Shaping a minibinder against TraR

The surface that this 89-residue minibinder covers on conjugal transfer protein TraR, from Solimonas fluminis, is made of several helices and their neighbouring loops, with nonpolar side chains lying among charged ones. Every structure and outcome described here is computed, and no binding has been measured.

Target sequence: MPSSFDRMRFLEAERGRMTDQLARLESLRQHREDPVSPDFSEQIQQCQNDPVVEKLEAAARATLAQLDRAIERLSKQQGELCEDCGQAIDVARLKVLPAATRCRNCEEHRPSH

Starting binder sequence: SKSEELEELLFAILQLIQIARNIKAKATVKLKQPNPNEIKITVKLKLEGIEDEAKEFVEWSIKRVRKAAKKAKVEEDGDVKLTFTIDLS

Folding the sequences together gives this model.
Amino acid sequence: MPSSFDRMRFLEAERGRMTDQLARLESLRQHREDPVSPDFSEQIQQCQNDPVVEKLEAAARATLAQLDRAIERLSKQQGELCEDCGQAIDVARLKVLPAATRCRNCEEHRPSH
Amino acid sequence: SKSEELEELLFAILQLIQIARNIKAKATVKLKQPNPNEIKITVKLKLEGIEDEAKEFVEWSIKRVRKAAKKAKVEEDGDVKLTFTIDLS
Repeated sequence: MPSSFDRMRFLEAERGRMTDQLARLESLRQHREDPVSPDFSEQIQQCQNDPVVEKLEAAARATLAQLDRAIERLSKQQGELCEDCGQAIDVARLKVLPAATRCRNCEEHRPSH
Repeated sequence: SKSEELEELLFAILQLIQIARNIKAKATVKLKQPNPNEIKITVKLKLEGIEDEAKEFVEWSIKRVRKAAKKAKVEEDGDVKLTFTIDLS
């Protein structure tokens, strides 16, 4: 069971990694030949389709926003509560998805916009 | 739209990578564009030595990735390998 301290530390580390990934994706989209991290961006150098890199940037920005929101809520002692219904988020879910801010029910019933 | 589907798939893959790091499983992602109308994404997870409870969480995450993409091949040989082919045409 993750503690709030362990969860915060994990989220902050992942925020840093995603920030670096976003910077590398932005550089790649501008067709620079910089080295990239081993988790994701090394393989991107074979992709020369700007719309694909743009979608990777969008996904990274969405991920970063989710991490920022989870960090903010955890710092306000609201990290275990669903932001939609206010009920407790299942501990098993938080172990798998430390950045989760919604319970499973609200996440599954969220309409596409 | 195919643009929104690709973005959703990439978001789900990034979440899978985060889960892998949380449980200390090694994950690698390869993205290739073999031709202008095709994207191929390969995700490989090393689950050797990972506790069964943690593997269940990975399986949940894989289901979410597969839900975001309708064509995937899962190979198991001590590792999990997912290959997605996305048509951009």

The starting design meets the target mainly through its first helix, with further contacts from its strands and second helix. Every edit is made in the binder, and each mutant is built on and compared with the running best, which is initially the starting design.

The first mutant changes valine 29 to leucine, on the first strand, where the valine rests against target Phe40. Predicted affinity rises, and the mutant becomes the running best. The leucine only grazes target Glu42 and Gln43, while binder Leu14 gains a contact with target Leu56. The benefit may come from a shift in nearby packing, since the new residue's own contacts do not explain it.

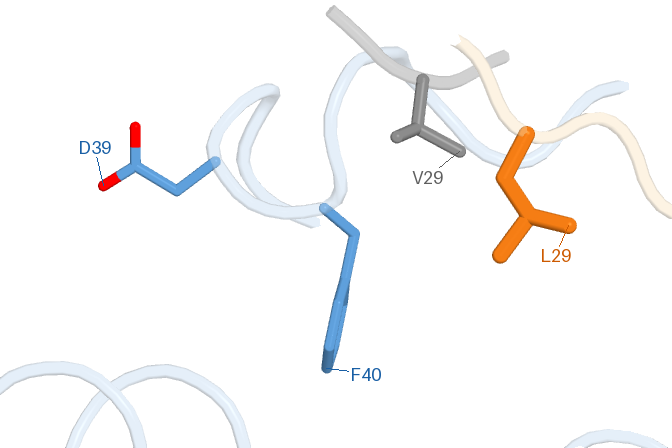
Valine 29 to leucine beside target Asp39 and Phe40, with the old side chain in gray, the new one in orange and target residues in blue. Here and below, any dashes link polar atoms that lie close in one sampled model; some don't hold up in repeat predictions, and the text doesn't count them.

In the second helix, Arg64 lies against target Glu107 and forms a salt bridge with it. Changing arginine 64 to lysine leaves predicted affinity about level, so arginine stays. Lysine keeps the salt bridge, suggesting that either positive side chain serves.

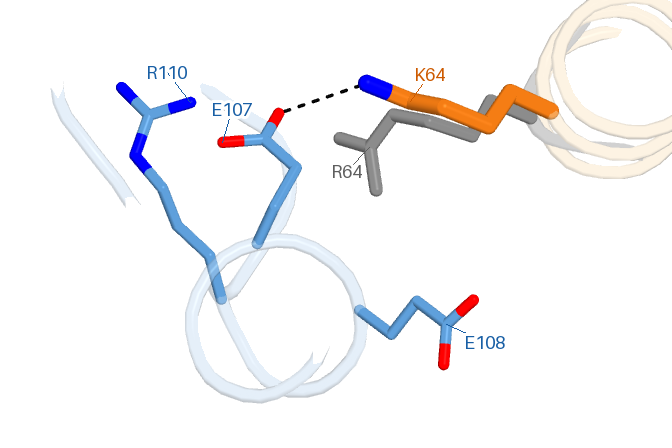
Arginine 64 to lysine, with target Glu107, Glu108 and Arg110.

The next edit, lysine 32 to glutamine, replaces a strand residue that only brushes target Gln46. It is predicted to be tolerated, without gain, and is set aside. Glutamine makes no lasting contact, and there was probably little to lose.

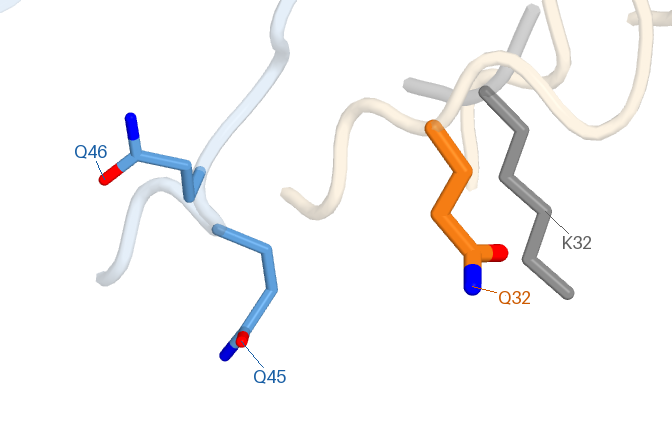
Lysine 32 to glutamine, near target Gln45 and Gln46.

Binder Leu10, in the first helix, packs against target Lys55 and Leu56. With the edit leucine 10 to lysine, the modelled interaction gets much weaker, and the mutant is discarded. No reliable bound arrangement emerges. A likely cause is that the edit puts a positive charge into a nonpolar contact, next to the already positive target Lys55.

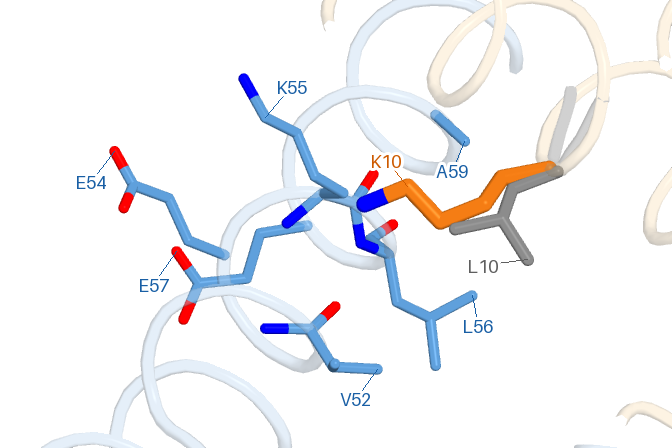
Leucine 10 to lysine, laid onto the earlier design's pose, with target residues including Val52, Lys55 and Leu56.

Another mutant changes leucine 10 to phenylalanine, at the same contact with target Lys55 and Leu56. Predicted affinity rises sharply, giving a new running best. The ring keeps both partners and also reaches target Val52, which binder Leu6 now touches too. Taken with the lysine result, this suggests a hydrophobic site with more room than leucine fills.

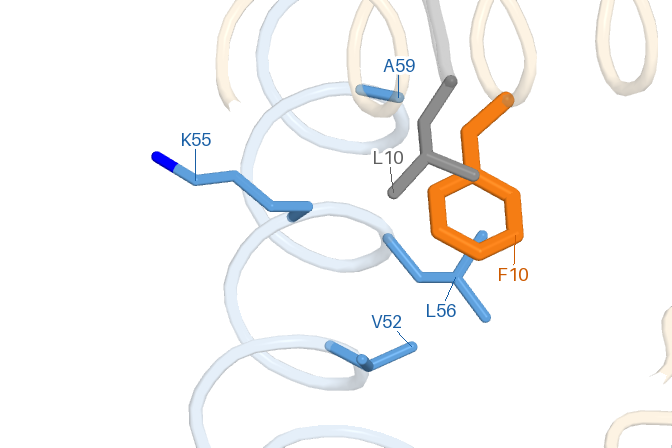
Leucine 10 to phenylalanine, with target Val52, Lys55, Leu56 and Ala59.

At the start of the first helix, lysine 2 to serine alters a residue with no steady hold on the target. The modelled interaction is essentially unchanged, and lysine remains. Serine finds no partner either.

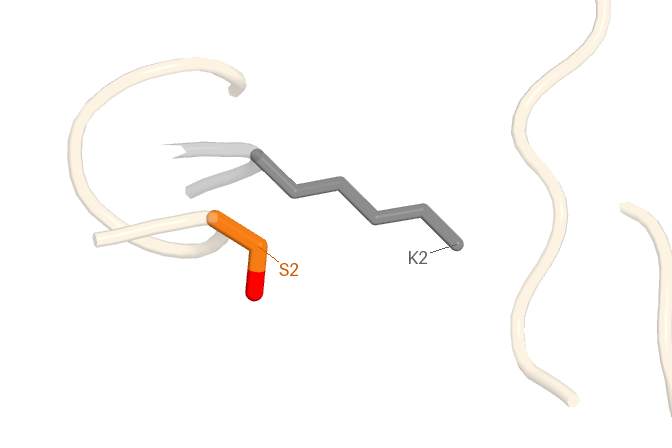
Lysine 2 to serine, with no target residue near enough to draw.

Phenylalanine 84 to methionine edits the fourth strand, where the ring has no lasting target contact. Predicted affinity holds steady, and the edit is not kept. Methionine also stays off the interface, and new contacts from binder Leu31 and Leu88 bring no evident benefit.

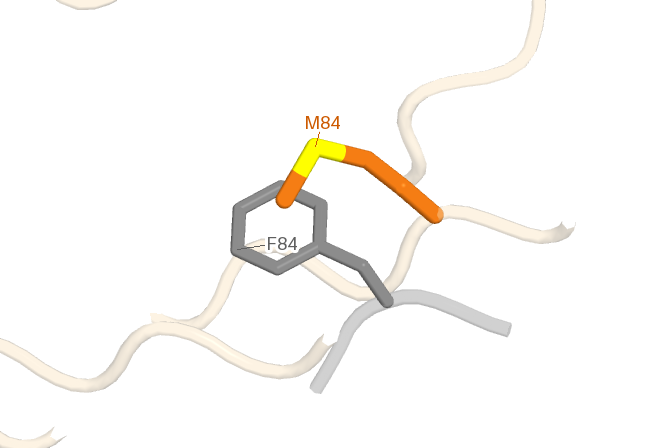
Phenylalanine 84 to methionine, with no target residue in drawing range.

One mutant combines serine 3 to alanine, glutamine 18 to methionine and phenylalanine 57 to glutamate. In the first helix, Ser3 hydrogen-bonds to target Lys55, and Gln18 lightly touches target Phe10, Glu14, Thr63 and Leu67. In the second, Phe57 rests on target Val96. The modelled interaction gets stronger, and all three edits enter the running best.

Ala3 now packs against target Lys55, and Met18 settles among target Phe10, Glu14, Leu97 and Ala99. Glu57 lies along target Arg93 and Val96, forming salt bridges with Arg93 and Arg104. Fuller nonpolar packing and complementary charge are both plausible reasons, but this mutant cannot assign the gain to any one edit.

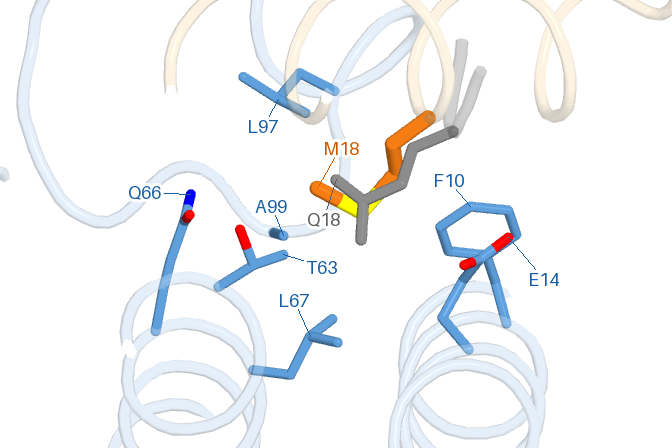
Glutamine 18 to methionine, with target residues including Phe10, Glu14, Leu97 and Ala99.

Lysine 71 to arginine changes a loop residue that has no stable target contact. The edit is predicted to be neutral and is left behind. Arginine likewise finds nothing to pair with.

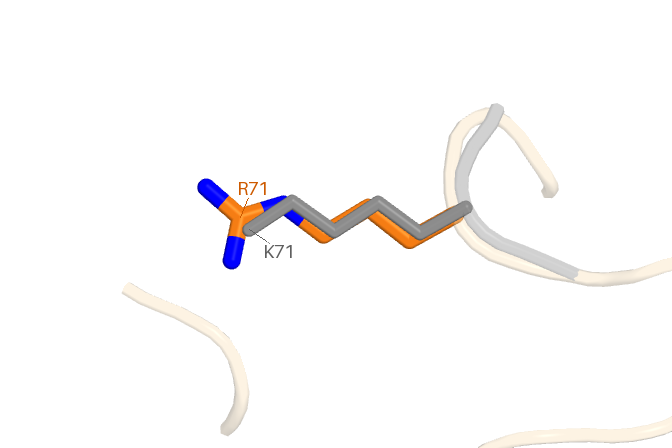
Lysine 71 to arginine, with no target residue close enough to show.

In another loop, proline 36 to lysine also replaces a residue without a steady partner on the target. Predicted affinity hardly moves, so proline is retained. The added charge makes no lasting contact.

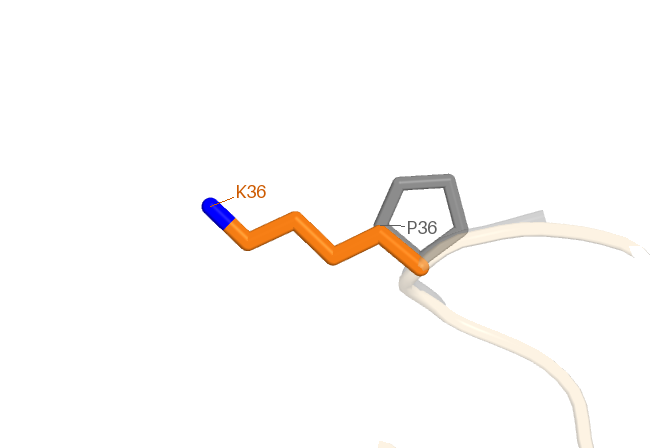
Proline 36 to lysine, with no target residue within drawing distance.

Binder Arg21, in the first helix, forms a salt bridge with target Glu14 but also presses against the like-charged target Arg17. The edit arginine 21 to glutamine is predicted to be tolerated, and the running best stands. Glutamine only skims both residues, so the loss of an attraction and of a repulsion may roughly cancel.

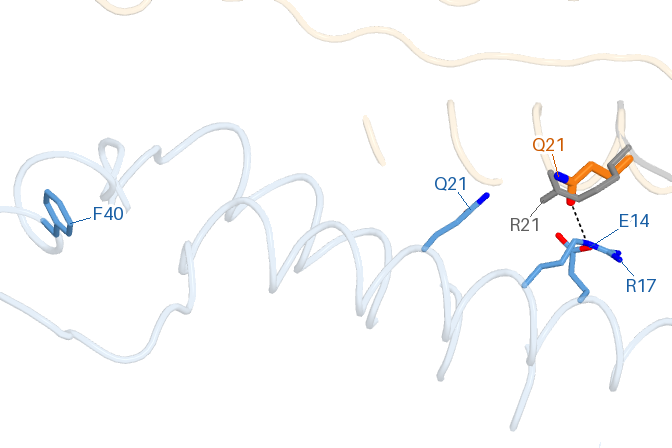
Arginine 21 to glutamine, with target Glu14, Arg17, Gln21 and Phe40.

Trp60, in the binder's second helix, packs against target Arg104, Glu107 and Glu108 and hydrogen-bonds to Glu108. After the edit tryptophan 60 to phenylalanine, the modelled interaction is about as strong, and tryptophan stays. The smaller ring keeps the packing without the hydrogen bond, which suggests that the bond adds little.

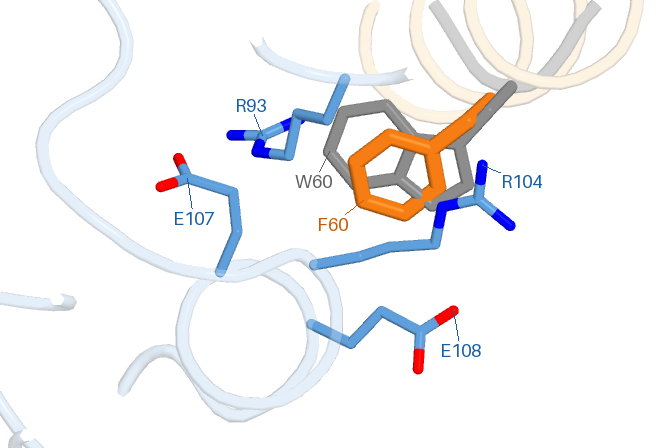
Tryptophan 60 to phenylalanine, with target Arg93, Arg104, Glu107 and Glu108.

Glutamate 8 to glutamine removes the charge from a first-helix residue that hydrogen-bonds to target His113. Predicted affinity is much the same, and the edit is not adopted. Glutamine has only glancing contact with target Ser112 and His113, so this bond at the end of the target chain appears dispensable.

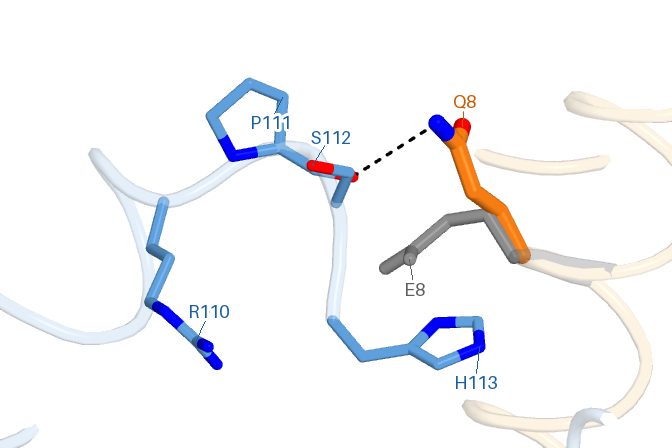
Glutamate 8 to glutamine, with target Arg110, Pro111, Ser112 and His113.

Binder Leu14, midway along the first helix, sits among target Phe40, Leu56, Ala59 and Ala60. Changing leucine 14 to phenylalanine is predicted to be tolerated but no better, and leucine remains. The ring keeps target Leu56, Ala59 and Ala60 while losing Phe40. This nonpolar site seems to accept extra bulk without rewarding it.

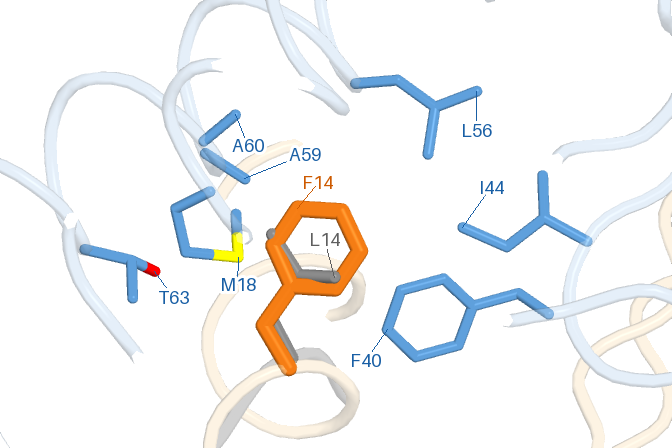
Leucine 14 to phenylalanine, with target residues including Phe40, Leu56, Ala59 and Ala60.

Methionine 18 to lysine alters the binder residue nestled against target Phe10, Glu14, Leu97 and Ala99. Predicted affinity falls, and methionine is kept. Lysine gives up that packing for a hydrogen bond to target Gln66, and binder Asn22 loses a hydrogen bond to the backbone of target Lys95. Like the earlier glutamine, lysine fails to settle into this largely nonpolar patch, which probably suits methionine's uncharged, hydrophobic chain better.

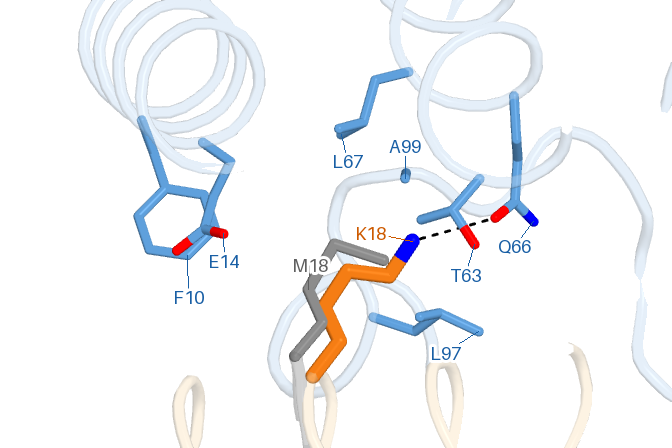
Methionine 18 to lysine, with target residues including Phe10, Glu14, Gln66 and Leu97.

Binder Glu57 packs against target Arg93 and Val96 and pairs with the charges of both Arg93 and Arg104. Shortening it, glutamate 57 to aspartate, is predicted to be damaging, so glutamate stays. Aspartate retains the packing and the salt bridge to target Arg93, and adds contact with Leu97, but loses the bridge to Arg104. With charge unchanged, the likely problem is reach.

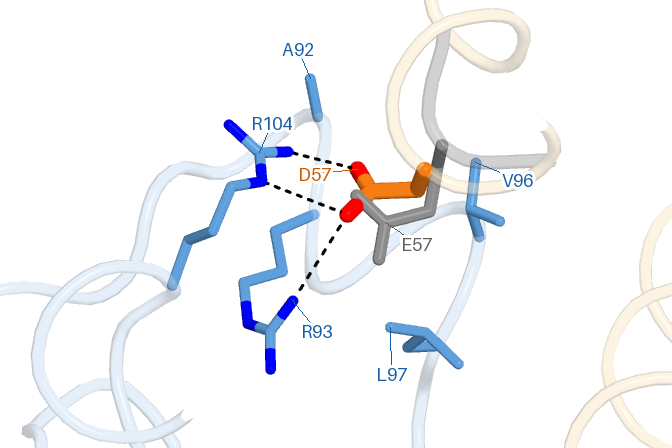
Glutamate 57 to aspartate, with target Ala92, Arg93, Val96, Leu97 and Arg104.

On the first strand, leucine 31 to asparagine replaces a side chain that rests on target Cys47. The modelled interaction gets weaker, and the mutant is dropped. Asparagine makes no steady target contact, and binder Leu14 loses touch with target Leu56. A shorter, polar residue probably cannot maintain this hydrophobic packing.

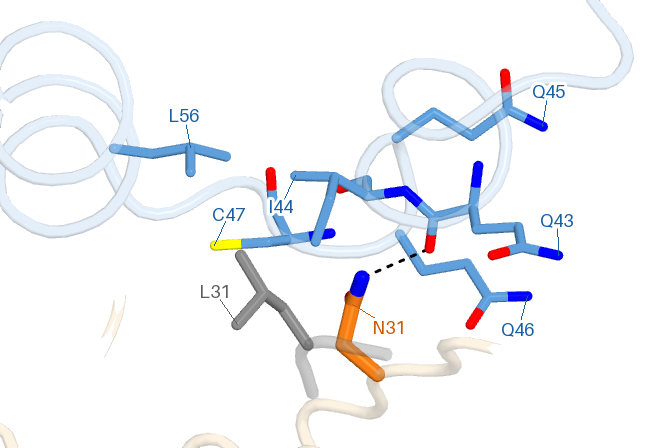
Leucine 31 to asparagine, with target residues including Ile44, Cys47 and Leu56.

The best design overall is the mutant with three simultaneous edits, which carries Ala3, Met18 and Glu57 on top of the earlier Leu29 and Phe10. Its modelled interaction is much stronger than that of the starting design, and its interface is predicted with confidence.

Final binder sequence: SKAEELEELFFAILQLIMIARNIKAKATLKLKQPNPNEIKITVKLKLEGIEDEAKEEVEWSIKRVRKAAKKAKVEEDGDVKLTFTIDLS

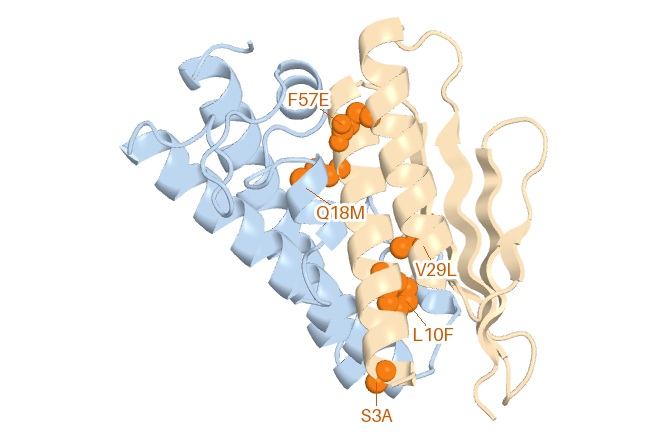
The whole final complex, with the target in pale blue, the binder in pale orange and side chains that differ from the start as orange spheres.

Against this target, the predictions favor a first helix with a hydrophobic face. The clearest preference is for phenylalanine at binder position 10, against target Val52, Lys55 and Leu56. Leucine or phenylalanine serves at position 14, and methionine suits position 18, beside target Phe10 and Leu97. On the strand, leucine is favored at both 29 and 31, which in the final model meet target Phe40 and Cys47.

The second helix supplies complementary charge. The predictions favor glutamate at binder position 57, long enough to reach target Arg93 and Arg104, and accept either aromatic tried at 60 and either positive residue at 64. They argue against lysine at 10 or 18, asparagine at 31 and aspartate at 57, and show no gain from the edits tried away from the interface.